The binder covers a surface of an AP2 domain-containing protein from Bacillaceae that is built mainly from strands and loops, with a helical edge. Methionine, phenylalanine and leucine side chains offer nonpolar patches there, among lysines, arginines and acidic residues.

Target sequence: MTSNLYQAKAGDGFKMTGMNRRNSFFSTPKEAVSEALALKEKMDKRYENGIEWDYNGKMTGSTNKMKILRGYLNGDRESVAFYLQIVTVKNQKEKVSVVSPKKPKTVSSKDKEVLNKVIKLLK

The binder is an antibody Fv, with this starting sequence: VH: EVQLVQSGAEVKKPGASVKVSCKASGYTIIDYSIHWVRQAPGQGLEWIGGIALYFDLTKYRQKFQGRVTMTADTSTSTVYMELSSLRSEDTAVYYCARLYGPFDSDRDISPFDVWGQGTLVTVSS VL: DVQVTQSPSSLSASVGDRVTITCRSSQSNGYFLPLITNSWYLHKPGKAPQLLIYEYSNRASGVPDRFSGSGSGTDFTLTISSLQPEDFATYYCMQFFKVPLTFGQGTKVEIK

A model of the two together, with the target as the first chain:
Amino acid sequence: MTSNLYQAKAGDGFKMTGMNRRNSFFSTPKEAVSEALALKEKMDKRYENGIEWDYNGKMTGSTNKMKILRGYLNGDRESVAFYLQIVTVKNQKEKVSVVSPKKPKTVSSKDKEVLNKVIKLLK
Amino acid sequence: EVQLVQSGAEVKKPGASVKVSCKASGYTIIDYSIHWVRQAPGQGLEWIGGIALYFDLTKYRQKFQGRVTMTADTSTSTVYMELSSLRSEDTAVYYCARLYGPFDSDRDISPFDVWGQGTLVTVSS
Amino acid sequence: DVQVTQSPSSLSASVGDRVTITCRSSQSNGYFLPLITNSWYLHKPGKAPQLLIYEYSNRASGVPDRFSGSGSGTDFTLTISSLQPEDFATYYCMQFFKVPLTFGQGTKVEIK
């Protein structure tokens, strides 16, 4: 009972809210990134593809709450932005749903670079 | 029943601080953001700021930056707003209100569907 | 910040009248119309504000059908088809695009 579990979130700093599948946990970082990219697709659709995602930005936050990608509406970097986050859950004591991730319809080469960076950083 | 119940009225002197509570019942507080809105006498509604714990988001209107702090105690389902360096123009009724966060991306956003009853804060000499 | 302007600032009306209140924001939200809307609130002294309309035209739960909303872009309208005694109040629109959230200055509806 010592394996880490993972969650994926998409944050919306414009509306002070976000997206996730509540109480869904993933057994690997790869699965959590897949879920995060699927959430990104939903966020992009909500904003009619107006979010500009910064693939050249640094990943920030702690390893257990890591922001893996940031986006800005119309390039407005001064506002609290959109983000994808991977949460690492250590020593989960309660029963939780360990599930398969949703998959994005497409995975770009830049999305694969984000995945590879996350796997490296969480190891 | 979903409710937001606020602490009672406060009378303060200029320069003091006030801490208003907003206790949620009937839902899990971390699932929504809580926002604070005030109305000074003879004025309209003014957004002060908001807190969304699940998404690690806290934002304040610029004019309150440095004087307002919003915190939460999830064990008691209570959100707090503390306003410091009070001035007479801070006399107002302070409301908390929740904003639904779409944890399921298919739901409509219904902003400020539930409000607290309001807390009168009077700042006088 | 987005400026939100209501018109009129006040009006006098009789029970049964049709009342129209308009709201204009200083920014178009055309790119995000399905998700970036305004909302309408009713406010009486001594009571909390009450959500009436969200996302242009959706009535909140328990709101009578005499309340309707419309609009797109920067222009939004609240209509009360047949004013009732309980509808004498101040009405606020709010833009729901991004924080800081902004309210119109209010429209006071008074009995003639």

Binder residues are labelled VH or VL, and numbering runs sequentially along each chain rather than following an antibody scheme. All structures and binding outcomes here are predictions, with no experimental measurements behind them. Each design is made from, and compared with, the best one so far, called the incumbent.

## Design 1: VL Lys98Val

With VL Lys98Val, the predicted association with the target deteriorates. In CDR-L3, the lysine rests against target Phe14 and forms a salt bridge with target Asp76. Valine keeps the nonpolar contact but cannot pair with the carboxylate, which probably accounts for the decline. Packing between VH Pro102 and target Thr17 is also lost.

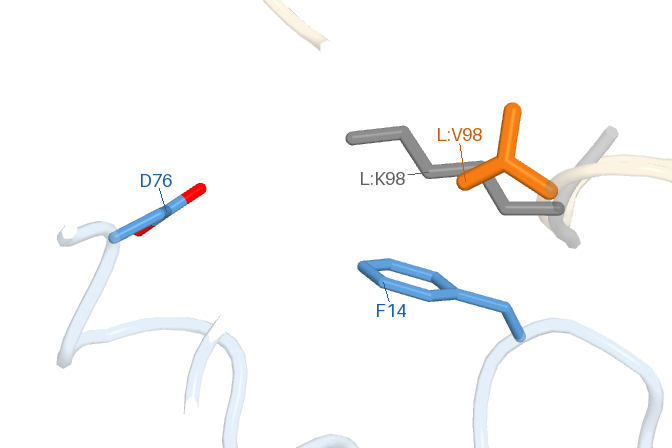
VL Lys98Val is shown with the old side chain in gray, the new one in orange, and target Phe14 and Asp76 in blue. Each close-up shows one of several predicted models, with close polar atoms joined by dashes; some don't hold up in repeat predictions, and the text doesn't count them.

## Design 2: VH His35Val

VH His35Val is predicted to give a worse binder. The CDR-H1 histidine is part of a cluster of side chains around target Met16. The variant cannot be placed reliably on the target, so its contacts are unknown, but valine may be too short to reach the methionine.

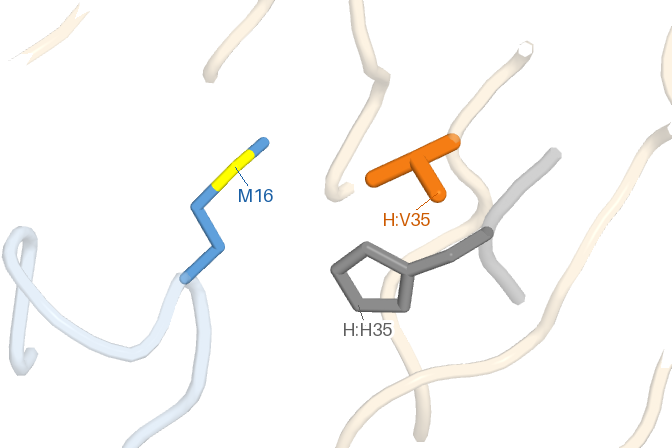
VH His35Val is shown beside target Met16.

## Design 3: VH Ser33Asp

For modelled binding, VH Ser33Asp is severely detrimental. This CDR-H1 serine only grazes target Met16, and no dependable binding geometry emerges for the aspartate. A larger, charged group may be costly to bury beside the methionine, so even a residue with little contact can be hard to replace.

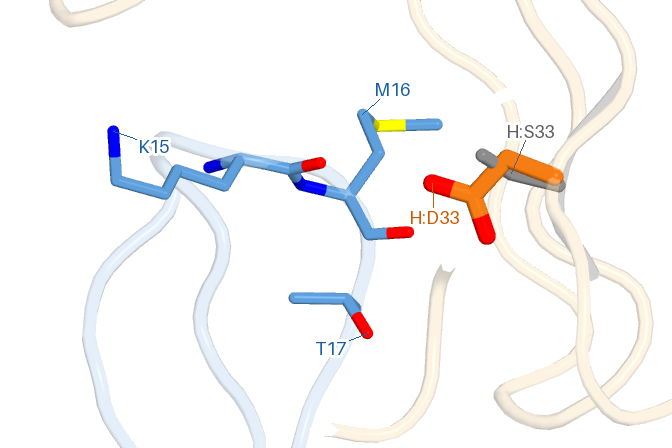
VH Ser33Asp, laid onto the incumbent's pose, is shown with target Lys15, Met16 and Thr17.

## Design 4: VL Phe97Asp

The design carrying VL Phe97Asp is predicted to underperform the incumbent. The CDR-L3 ring lies against target Phe14 and Leu73, a hydrophobic patch formed by loops. The variant's placement is uncertain, but a small carboxylate is an unlikely substitute for an aromatic ring on such a surface.

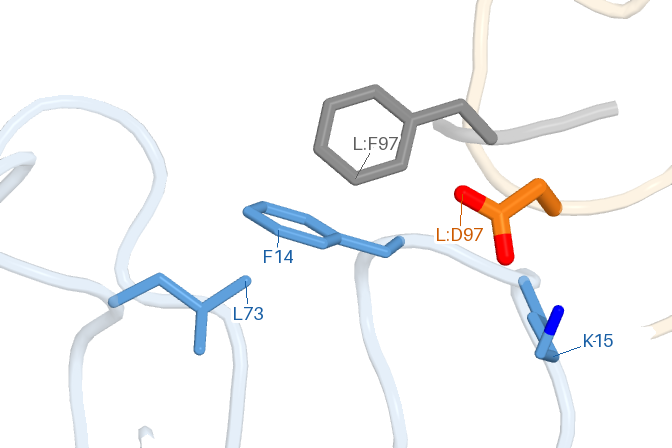
VL Phe97Asp is shown with target Phe14, Lys15 and Leu73.

## Design 5: VH Phe55Lys and VH Phe103Val

With VH Phe55Lys and VH Phe103Val together, computed association deteriorates sharply. VH Phe55, in CDR-H2, covers target Thr17 and Gly18 and makes a backbone hydrogen bond to target Tyr83. VH Phe103, in CDR-H3, only brushes target Gly18, Asn20 and Arg21. No reliable complex is obtained for the variant. Losing aromatic cover over the strand is a plausible cause, although the effects of the two replacements cannot be separated here.

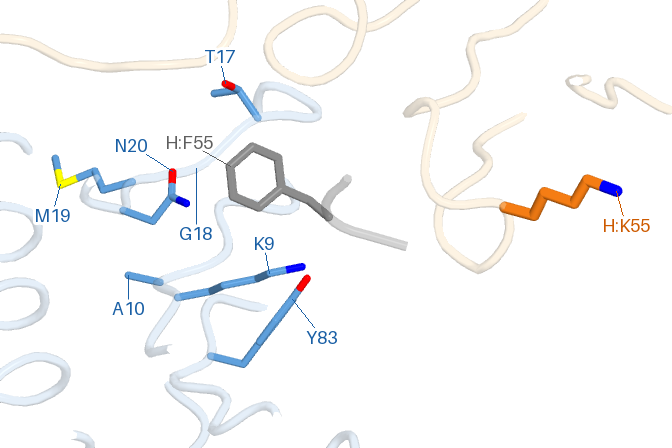
VH Phe55Lys, laid onto the incumbent's pose, is shown with target Lys9, Thr17, Gly18 and Tyr83 among its neighbours.

## Design 6: VH Pro102Asp

VH Pro102Asp is expected to yield a poorer binder. The CDR-H3 proline sits against target Thr17, whereas the aspartate variant has no well-defined pose. The replacement removes a backbone constraint and adds a charge, and either could disfavour the loop's fit.

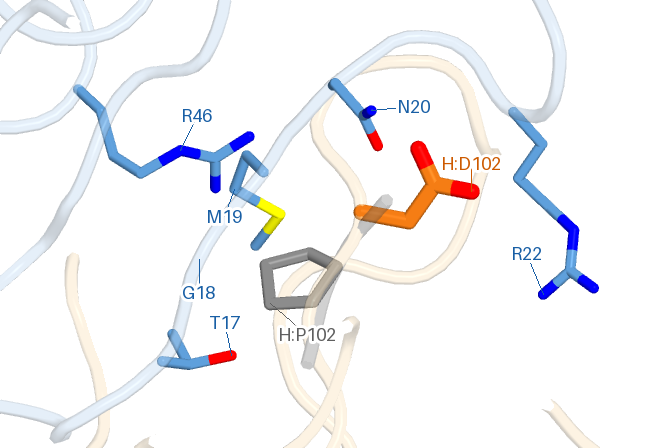
VH Pro102Asp is shown with target Thr17 through Asn20, Arg22 and Arg46.

## Design 7: VL Pro34Ser

For predicted binding, VL Pro34Ser is beneficial. Proline in CDR-L1 makes only marginal contact with target Glu48, while serine forms a hydrogen bond to it. Proline has no donor to offer an acidic residue, so supplying one probably helps. VH Phe55 also gains packing against target Met19. This design becomes the incumbent, and VL Ser34 is carried forward.

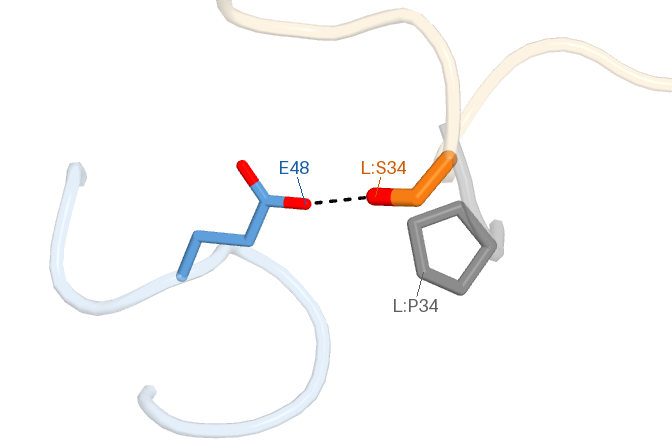
VL Pro34Ser is shown beside target Glu48.

## Design 8: VH Tyr54Asp

The design carrying VH Tyr54Asp performs like the incumbent in the predictions. The CDR-H2 tyrosine lies against target Lys9 and Asn20, with a backbone hydrogen bond to the former and a hydrogen bond to the latter. Aspartate preserves these bonds and trades the packing for a salt bridge with target Lys9, while VH Ala52 loses its packing against target Met16. The gain and losses appear to cancel, and the replacement is not retained.

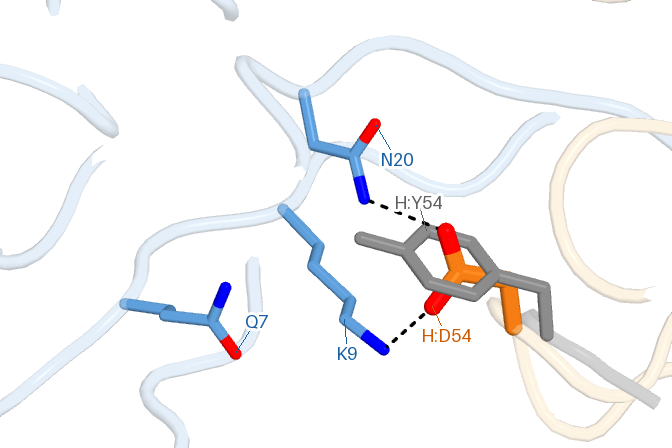
VH Tyr54Asp is shown with target Gln7, Lys9 and Asn20.

## Design 9: VH Phe55Ser

With VH Phe55Ser, modelled association deteriorates greatly. The incumbent's ring spreads across target Thr17, Gly18 and Met19, and the serine variant cannot be positioned with confidence. Glycine leaves a strand's backbone accessible to a broad, flat side chain, which serine cannot provide. This single replacement suggests that the ring matters, consistent with the earlier design containing lysine here.

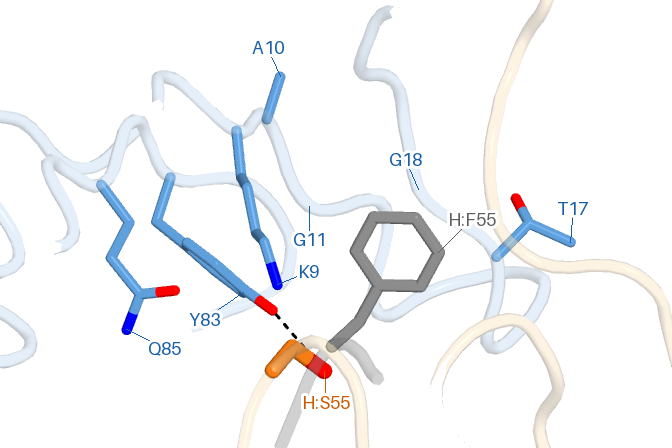
VH Phe55Ser is shown among target residues including Lys9, Thr17, Gly18 and Tyr83.

## Design 10: VH Tyr54Ile and VL Lys98Tyr

Combining VH Tyr54Ile with VL Lys98Tyr is predicted to give a much worse binder. VH Ile54 still touches target Lys9 but loses the contacts with target Asn20, and its backbone hydrogen bond moves to target Tyr83. VL Tyr98 keeps contact with target Phe14 but, like valine before it, lacks the salt bridge to target Asp76.

The binder also shifts on the surface. VH Asp31 switches its salt bridge from target Arg22 to Lys9, and VH Phe55 leaves target Gly18 and Met19 for Gly11 and Tyr83. Both the displacement and the missing charge pair may contribute, and neither replacement can be blamed alone.

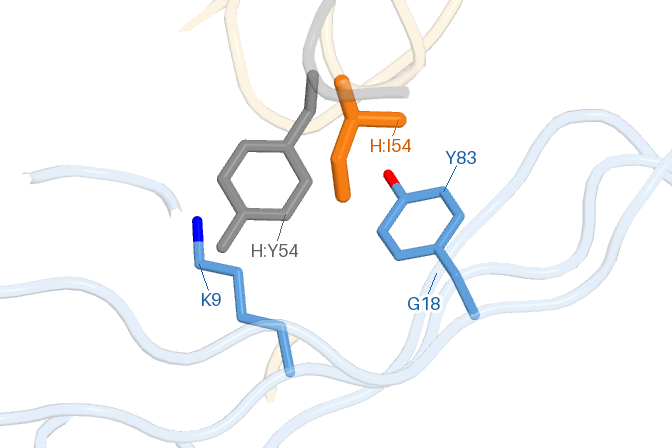
VH Tyr54Ile is shown with target Lys9, Gly18 and Tyr83, with the old binder laid onto the new pose.

## Design 11: VH Leu57Asp

For computed binding, VH Leu57Asp is detrimental. The CDR-H2 leucine fits against target Gly13, Met16 and Tyr83, whereas aspartate only skims the latter two. Nearby, VH Phe55 loses its packing against target Met19 and its backbone hydrogen bond to target Tyr83. New contacts of VH Phe55 with target Gly11 and of VL Tyr31 with target Asn74 apparently do not make up for the lost nonpolar fit.

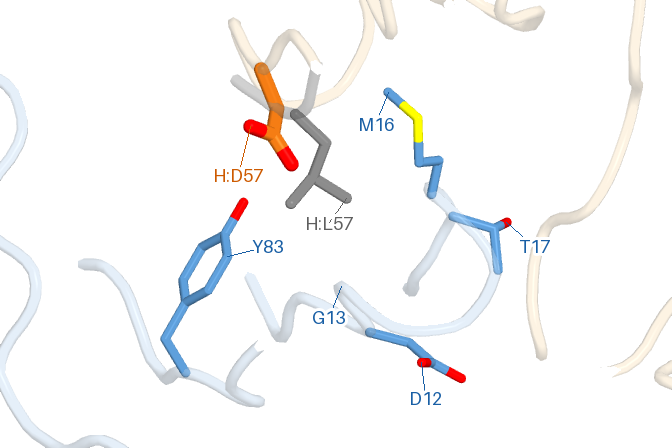
VH Leu57Asp is shown with target Asp12, Gly13, Met16, Thr17 and Tyr83.

## Design 12: VL Phe32Tyr

The design carrying VL Phe32Tyr is predicted to outperform the incumbent. The CDR-L1 phenylalanine contacts target Leu73 and Asn74, while tyrosine in this model contacts only the leucine. No hydrogen bond to the target appears for the added hydroxyl, so the contacts do not explain the gain. VL Tyr32 joins VL Ser34 in the new incumbent.

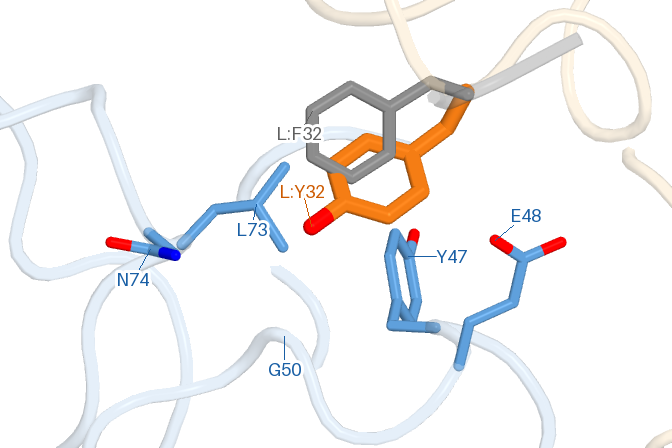
VL Phe32Tyr is shown with target Tyr47, Glu48, Gly50, Leu73 and Asn74.

## Design 13: VH Tyr54Leu and VH Pro102Asn

With VH Tyr54Leu and VH Pro102Asn, predicted association improves. VH Leu54 retains only the backbone hydrogen bond to target Lys9, giving up the tyrosine's packing and its bond to target Asn20. VH Pro102 makes only glancing contact with target Thr17 and Gly18 in the incumbent, whereas asparagine lies against target Asn20 and hydrogen-bonds to its backbone.

The flanking VH Gly101 and VH Phe103 gain backbone-to-backbone hydrogen bonds with target Gly18, and VH Phe103 settles against target Thr17. Closer pairing of CDR-H3 with the strand may underlie the gain, though neither replacement is tested alone. Both pass into the new incumbent.

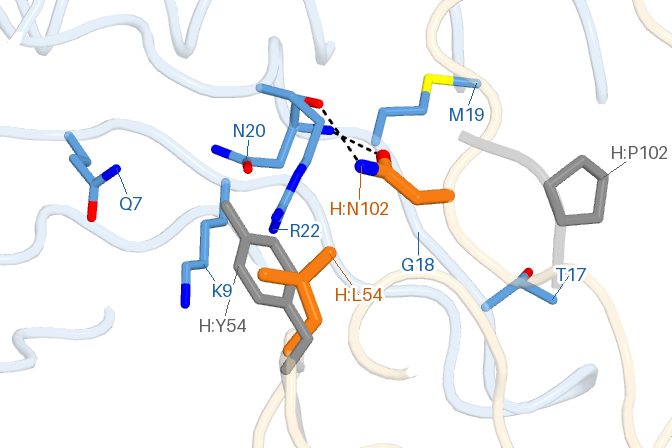
VH Tyr54Leu and VH Pro102Asn are shown with target Gln7, Lys9, Thr17 through Asn20, and Arg22.

## Design 14: VH Asn102Ser

VH Asn102Ser is expected to make a weaker binder. Serine still hydrogen-bonds to target Asn20, but loses the asparagine's packing and its bond to that residue's backbone. Reach therefore seems to matter as well as polarity. Aspartate has similar reach but fares worse than proline in an earlier background, which is consistent with a preference for a neutral amide. The incumbent keeps VH Asn102.

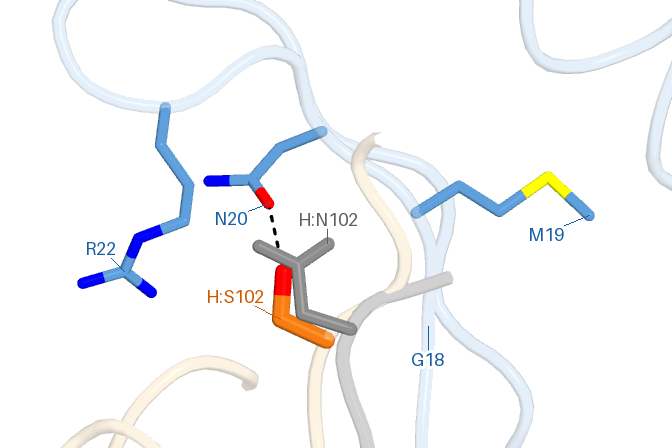
VH Asn102Ser is shown with target Gly18, Met19, Asn20 and Arg22.

## The resulting binder

Design 13 is the best overall, carrying VH Tyr54Leu, VH Pro102Asn, VL Phe32Tyr and VL Pro34Ser. Its predicted binding is far better than that of the starting design, and its interface is modelled with confidence.

Its sequence is: VH: EVQLVQSGAEVKKPGASVKVSCKASGYTIIDYSIHWVRQAPGQGLEWIGGIALLFDLTKYRQKFQGRVTMTADTSTSTVYMELSSLRSEDTAVYYCARLYGNFDSDRDISPFDVWGQGTLVTVSS VL: DVQVTQSPSSLSASVGDRVTITCRSSQSNGYYLSLITNSWYLHKPGKAPQLLIYEYSNRASGVPDRFSGSGSGTDFTLTISSLQPEDFATYYCMQFFKVPLTFGQGTKVEIK

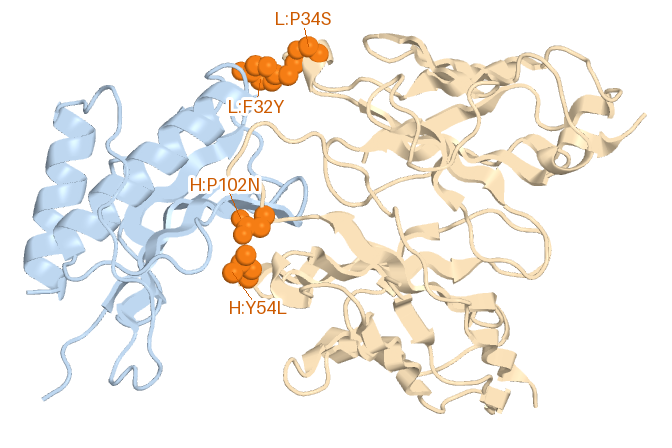
The whole complex is shown with the target in pale blue, the binder in pale orange, and the side chains that differ from the start as orange spheres.

## What the target asks of a binder

The predictions favor nonpolar cover over the target strand from Met16 to Met19. This comes from an aromatic ring at VH 55, leucine at VH 57 and histidine at VH 35, with a small, uncharged residue at VH 33. They also favor asparagine at VH 102 against target Asn20, in a CDR-H3 whose backbone pairs with target Gly18. VH 54 appears more permissive: aspartate is neutral, while leucine and isoleucine occur only in paired replacements with opposite outcomes.

On the light chain, the predictions favor phenylalanine at VL 97 against target Phe14 and Leu73, and tyrosine at VL 32 beside target Leu73. The target's acidic residues are best met by a hydrogen-bond donor at VL 34 for Glu48 and a positive charge at VL 98 for Asp76. Salt bridges from VH Asp31 to target Arg22 and from VH Asp56 to target Lys65 appear in both the starting and final models, but are not tested directly.

The changes to avoid, by the same predictions, are removing the ring at VH 55, shortening VH His35 or VH Asn102, giving up the charge at VL 98, and placing aspartate at VH 33, VH 57, VH 102 or VL 97.